Client: A proline sits in a loop of my target, with a helix of the binder resting against it. The target is a DUF4280 domain-containing protein from an Acidobacteriota bacterium, and the binder is a 67-residue minibinder.

Target: MGNFLLNTGSIIMCPHGGLVSHSSTTWTTYRISGRPPMLQTDLYMVSGCPFPSPCTSVQWVTGSTMLVVKGIPVLTVASVGISSSASMIPNGPAIISSTQLGESEPDSFTSINE

Starting binder: SDEFAKMSPAELAATIAIIKIMIKNIKKAIKRLKKMGKSPHIKANIKKYKKKLKMNKKNLKEAKAMQ

Folding the sequences together gives this model.
Amino acid sequence: MGNFLLNTGSIIMCPHGGLVSHSSTTWTTYRISGRPPMLQTDLYMVSGCPFPSPCTSVQWVTGSTMLVVKGIPVLTVASVGISSSASMIPNGPAIISSTQLGESEPDSFTSINE
Amino acid sequence: SDEFAKMSPAELAATIAIIKIMIKNIKKAIKRLKKMGKSPHIKANIKKYKKKLKMNKKNLKEAKAMQ
């Protein structure tokens, strides 16, 4: 069974409680549980981090090996993200809180080109 | 950077390893975006990643100098 996929309804935080927002870098009509997918190369920003050198962005190191959209992996609950300050100093891992109503990765490699 | 000077040798080594991973990942992101076309939206996103790449390369150089 594959990992649950992330969409724009997914909740992600920095390790200090800052909230991650998503900005799509690519047009797609593909939907996961009725919402746009979160793609590995999309832009992820952090707001509300209380750390003295606050987290401002997340970069995803891994994505799904089973589901890609226009050649870009979709994020899963198992994806590894690095939360960083404005100067790009790493501040710890991204925390994926909940995607209780998600779809899982397909059983075989699936490439979406829409 | 003042942040690297405050780190223990073990913390600095781990940070350098993470920055190297971030650089590799940013290069992959730029490569993927370039394959998608030349629209203004895609070009703007490539520019943002190139800025992140320059910052990460600078950080790596500074962190290694502290070892």

Consultant: Every structure here is computed, and each change in binding reflects how a model judges that variant's interface, not a measurement.

Client: What does p.Phe4Gly/p.Leu33Lys do to the binder?

Consultant: It comes out far behind the start in the prediction, with no reliable placement on the target. Glycine removes the ring that lay against target Ile89, while lysine brings a charge near target Thr25 and Thr41. Either could be responsible.

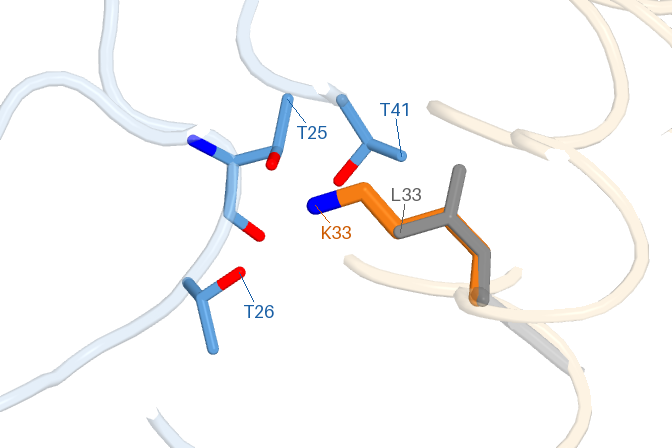
p.Leu33Lys overlaid on the earlier pose, with the old side chain gray, the new one orange, and target Thr25, Thr26 and Thr41 blue. Throughout, dashed lines are the polar contacts of just the one model drawn; the text goes by what most predictions agree on, which may be fewer bonds.

Client: And p.Asn25Asp/p.Tyr49Met?

Consultant: A large predicted loss, leaving the binding mode uncertain. Methionine cannot replace the tyrosine's hydrogen bonds to the backbone of target Thr41 and Asp42, and aspartate puts a charge beside the target's Gln59 to Val61 strand.

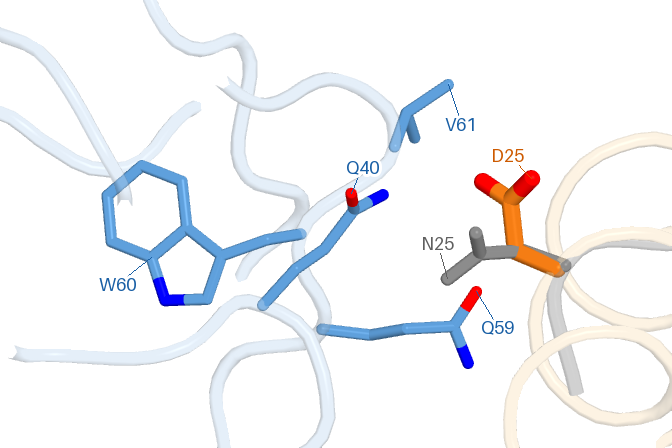
p.Asn25Asp overlaid on the earlier pose, near target Gln40, Gln59, Trp60 and Val61.

Client: How about p.Thr15Ile/p.Leu33Glu?

Consultant: This is expected to be a much weaker binder. Ile15 still meets target Pro90, but binder Ile18 and Ile19 lose that contact, and binder Ile26 leaves target Gln59. Glu33 only grazes the target. New contacts from binder Arg32 and Tyr49 apparently cannot compensate.

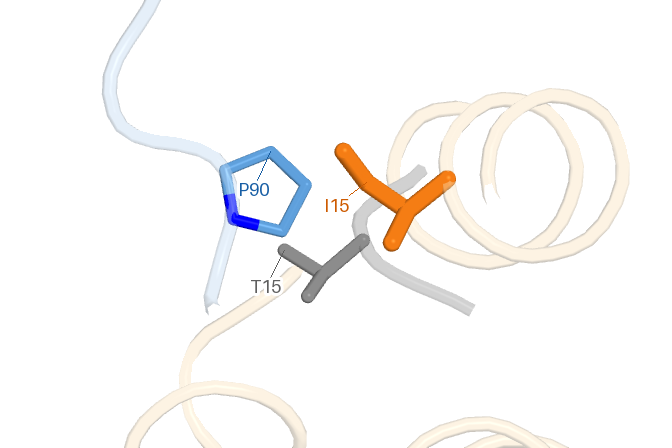
p.Thr15Ile beside target Pro90.

Client: What happens with p.Phe4Leu/p.Ile42Val?

Consultant: It comes out ahead in the prediction and becomes the best design so far, so both mutations carry forward. Leu4, in the first helix, keeps the contact with target Ile89, while Val42 gives up a marginal one with target Thr25. Binder Glu3 now lies against target Ser53 and hydrogen bonds to Ser85 and Ser87. The smaller leucine may let its neighbour settle there, though neither mutation is isolated.

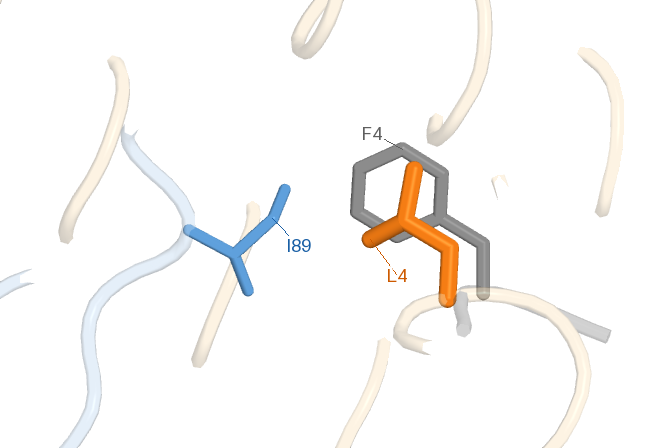
p.Phe4Leu beside target Ile89.

Client: From there, what about p.Met22Ile/p.Met55Gln?

Consultant: Predicted affinity is about the same, and neither is kept. In the second helix, Ile22 retains target Ile82 but loses Gln59 and Pro90. In the third, Gln55 retains target Met88 but loses Ser87. A new hydrogen bond from binder Asn45 to the backbone of target Thr41 may offset this.

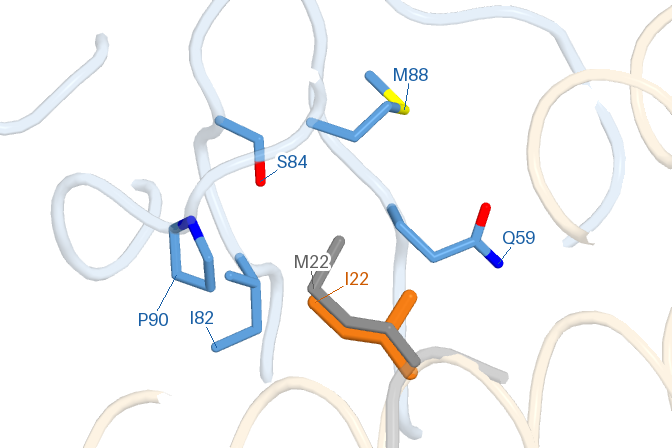
p.Met22Ile among target Gln59, Ile82 and Pro90.

Client: And p.Asn25Asp/p.Met36Arg?

Consultant: That pair is expected to reduce affinity sharply, and no dependable complex emerges. Asn25 rested on target Val61, and Met36 on target Thr26 and Ile72. Charged replacements may suit these largely nonpolar contacts poorly.

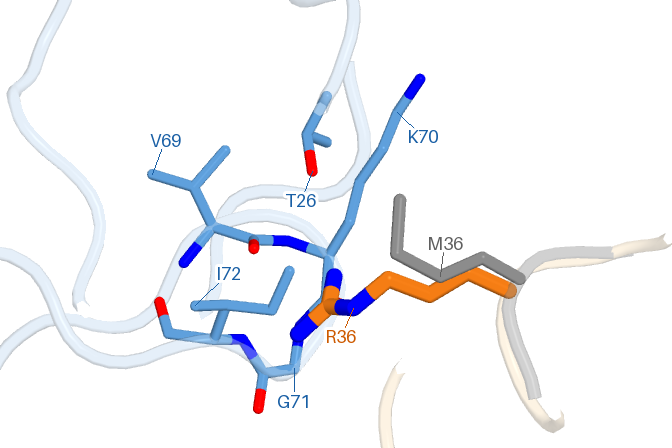
p.Met36Arg overlaid on the earlier pose, near target Thr26, Lys70 and Ile72.

Client: What of p.Asn25Gln/p.Lys52Leu?

Consultant: It falls far behind the best design so far in the prediction. Glutamine lengthens the side chain at target Val61, and leucine replaces a flexible chain lying along target Met88. Both could disturb the fit, but without a trustworthy structure the cause stays open.

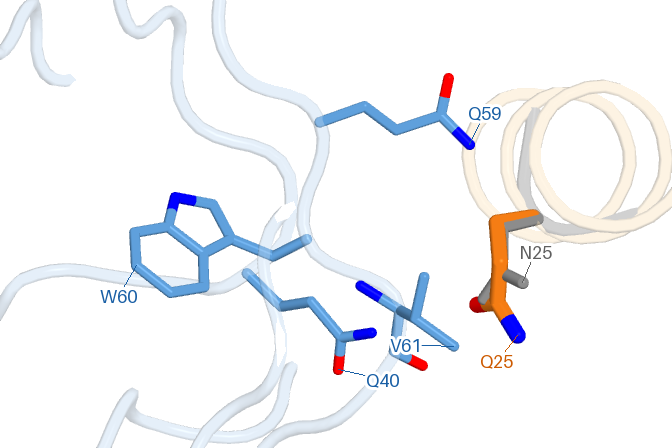
p.Asn25Gln overlaid on the earlier pose, near target Gln59, Trp60 and Val61.

Client: How does p.Ile18Thr/p.Met22Tyr fare?

Consultant: A much weaker binder is expected, with no settled orientation. Both original residues covered target Ile82 and Pro90. Threonine offers less nonpolar surface, and a rigid tyrosine ring may be too bulky where methionine could bend.

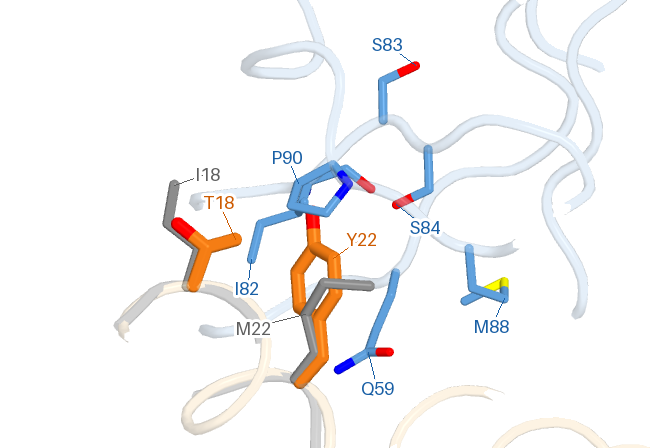
p.Ile18Thr/p.Met22Tyr overlaid on the earlier pose, near target Gln59, Ile82 and Pro90.

Client: And p.His41Tyr/p.Met55Asn?

Consultant: The predicted loss is large, and the binder's position is unclear. His41 hydrogen bonded to the backbone of target Ser24, a geometry tyrosine may not match. Asparagine is shorter and more polar than the methionine that reached target Ser87 and Met88.

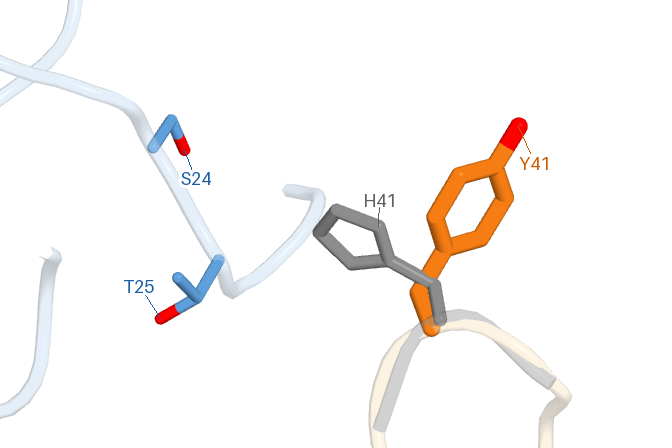
p.His41Tyr overlaid on the earlier pose, near target Ser24 and Thr25.

Client: What about p.Asn25Ile/p.Met55Val?

Consultant: It comes out roughly level in the prediction and is not adopted. Ile25 still touches target Val61, and Val55 keeps target Met88 while losing Ser87. Both positions seem to tolerate a branched nonpolar side chain.

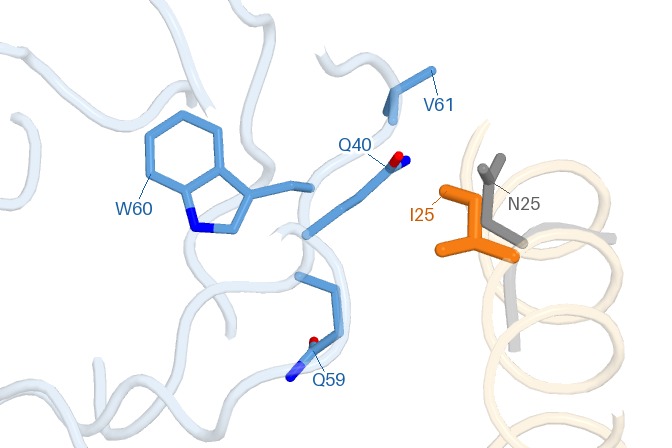
p.Asn25Ile beside target Gln59, Trp60 and Val61.

Client: And p.Ser1His/p.Glu3Arg?

Consultant: These are expected to reduce affinity greatly, and no credible arrangement is found. Ser1 only brushed target Ile89, whereas Glu3 hydrogen bonded to target Ser85 and Ser87. Arginine's side chain cannot accept such bonds, making it the likelier cause.

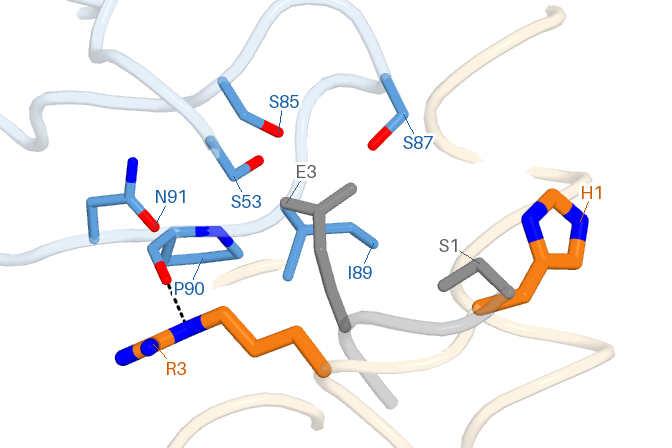
p.Ser1His/p.Glu3Arg near target Ser53, Ser85, Ser87 and Ile89.

Client: What does p.Ile19Val/p.Asn25Asp give?

Consultant: A large predicted loss, with no well-defined complex. Valine trims a side chain that met target Pro90, and aspartate again puts a charge at target Val61. Every design with Asp25 has fallen far behind, which implicates it, although it never appears alone.

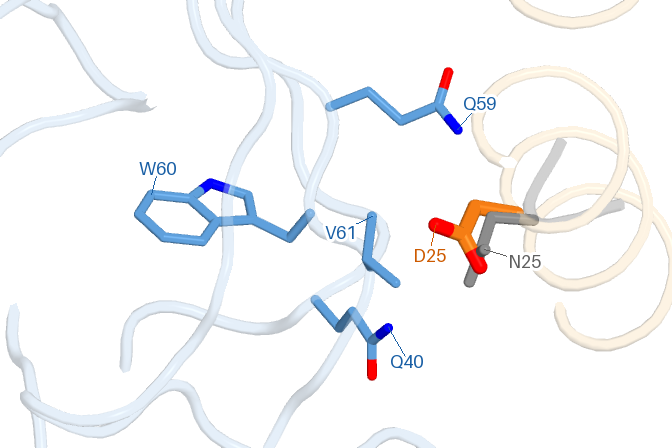
p.Asn25Asp overlaid on the earlier pose, beside target Gln40, Gln59, Trp60 and Val61.

Client: How about p.Ile26Ser/p.Lys52Arg?

Consultant: This pair is expected to enhance affinity, and both join the best design so far. Ser26 largely withdraws from target Gln59, while Arg52 keeps the contact with target Met88. Binder Asn25 gains hydrogen bonds to target Gln59 and the Trp60 backbone, and binder Arg32 gains one to target Gln40. Binder Tyr49 loses its bonds to the target backbone. Serine may make room for the new polar network, but arginine could contribute too.

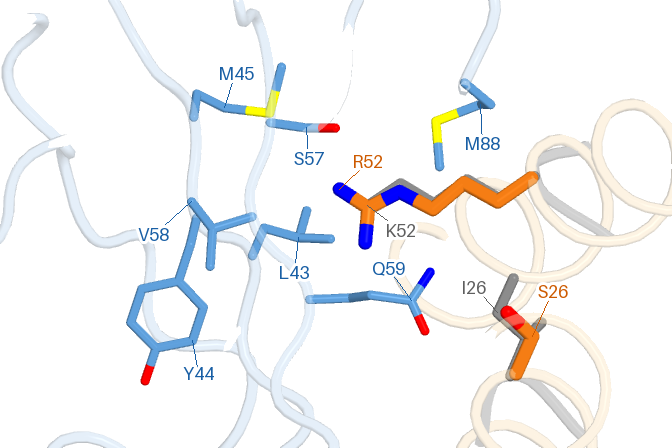
p.Ile26Ser/p.Lys52Arg near target Leu43, Gln59 and Met88.

Client: From that design, what about p.Leu4Met/p.Leu33Glu?

Consultant: It comes out far behind in the prediction. Met4 preserves the contact with target Ile89, but Glu33 loses leucine's contact with target Thr41. Hydrogen bonds to target Gln59, Gln40 and Thr41, from binder Asn25, Arg32 and Asn45 respectively, also vanish. This suggests Leu33 helps seat the region.

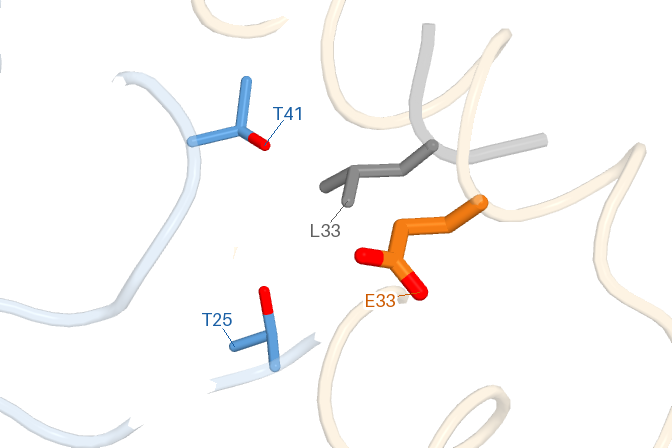
p.Leu33Glu beside target Thr25 and Thr41.

Client: And p.Ile18Thr/p.Lys48Glu?

Consultant: Little change in affinity is predicted, and neither carries forward. Thr18 still meets target Ile82 and Pro90, and Glu48 lies against target Leu43 as lysine did, despite the reversed charge. This points toward Tyr22 as the problem in the earlier Thr18 design, though the background differs.

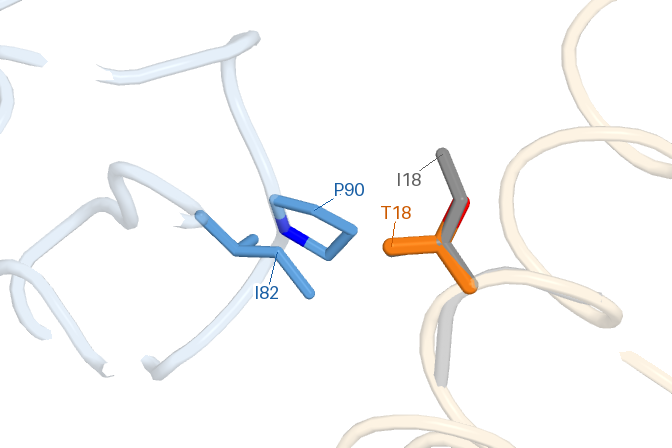
p.Ile18Thr beside target Ile82 and Pro90.

Client: What happens with p.Glu3Gln/p.Leu33Thr?

Consultant: It is expected to be a far weaker binder. Gln3 keeps the hydrogen bond to target Ser85 and trades Ser87 for Asn91. Thr33 has no consistent target contact, and the same hydrogen bonds disappear as in the latest Glu33 design. Losing Leu33 is the plausible common cause.

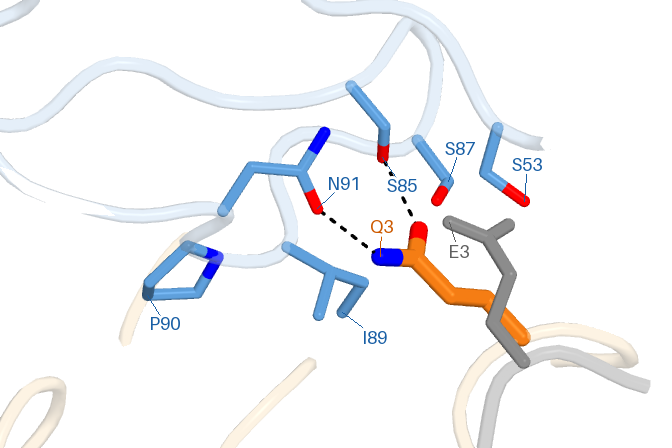
p.Glu3Gln among target Ser85, Ser87, Ile89 and Asn91.

Client: And p.Glu3Pro/p.Ile21Leu?

Consultant: That is a predicted loss. Proline gives up the hydrogen bonds to target Ser85 and Ser87, Leu21 only skims target Val61 where isoleucine sat against it, and binder Arg32 leaves target Ile72. The two mutations' effects cannot be separated.

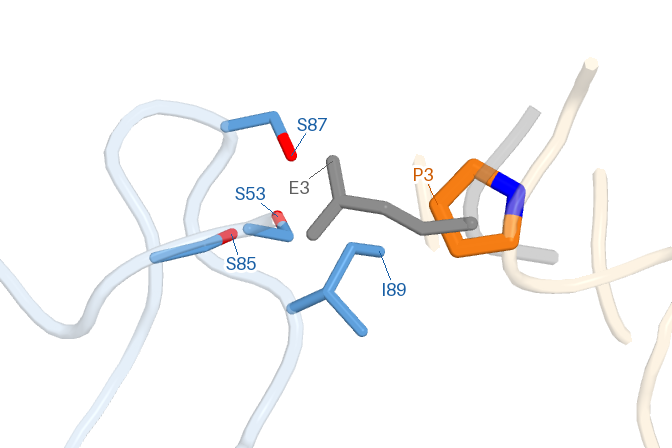
p.Glu3Pro near target Ser53, Ser85, Ser87 and Ile89.

Client: Which design is best overall?

Consultant: The one carrying p.Phe4Leu/p.Ile26Ser/p.Ile42Val/p.Lys52Arg, which comes out far ahead of the start in the prediction and has a confidently modelled interface.

Its sequence: SDELAKMSPAELAATIAIIKIMIKNSKKAIKRLKKMGKSPHVKANIKKYKKRLKMNKKNLKEAKAMQ

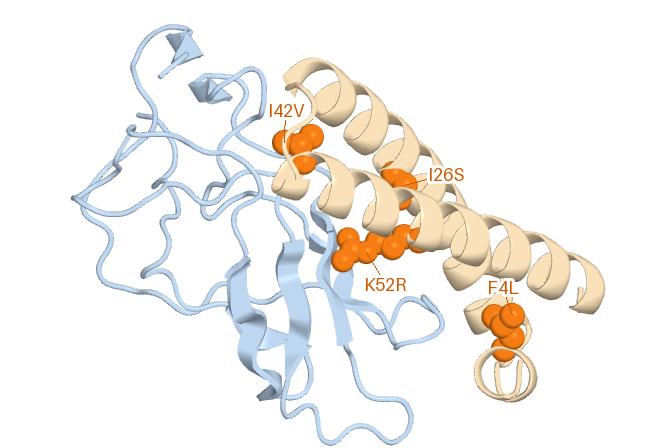
The whole final complex, with the target pale blue, the binder pale orange and side chains that differ from the start as orange spheres.

Client: So what does this target want from a binder?

Consultant: The predictions favor nonpolar cover for target Pro90 and Ile82, supplied by binder Thr15, Ile18, Ile19 and Met22. Nearby, they favor Leu4 on target Ile89 and Ile21 on target Val61, with Arg52 and Met55 along target Met88. Further along, they favor nonpolar Leu33 on target Thr41 and Met36 on target Thr26 and Ile72.

Around that packing, they favor hydrogen bonding side chains: binder Glu3 for target Ser85 and Ser87, Asn25 for the target strand at Gln59 and Trp60 with a small neighbour at binder position 26, Arg32 for target Gln40, and Asn45 and Asn59 for the target backbone.

Binder positions 18, 48 and 55 appear to allow some variation. Since mutations always come in pairs here, the cautions are inferences: the predictions favor avoiding charged or polar residues at binder position 33, aspartate at 25, a bulky ring at 22, and arginine or proline at 3.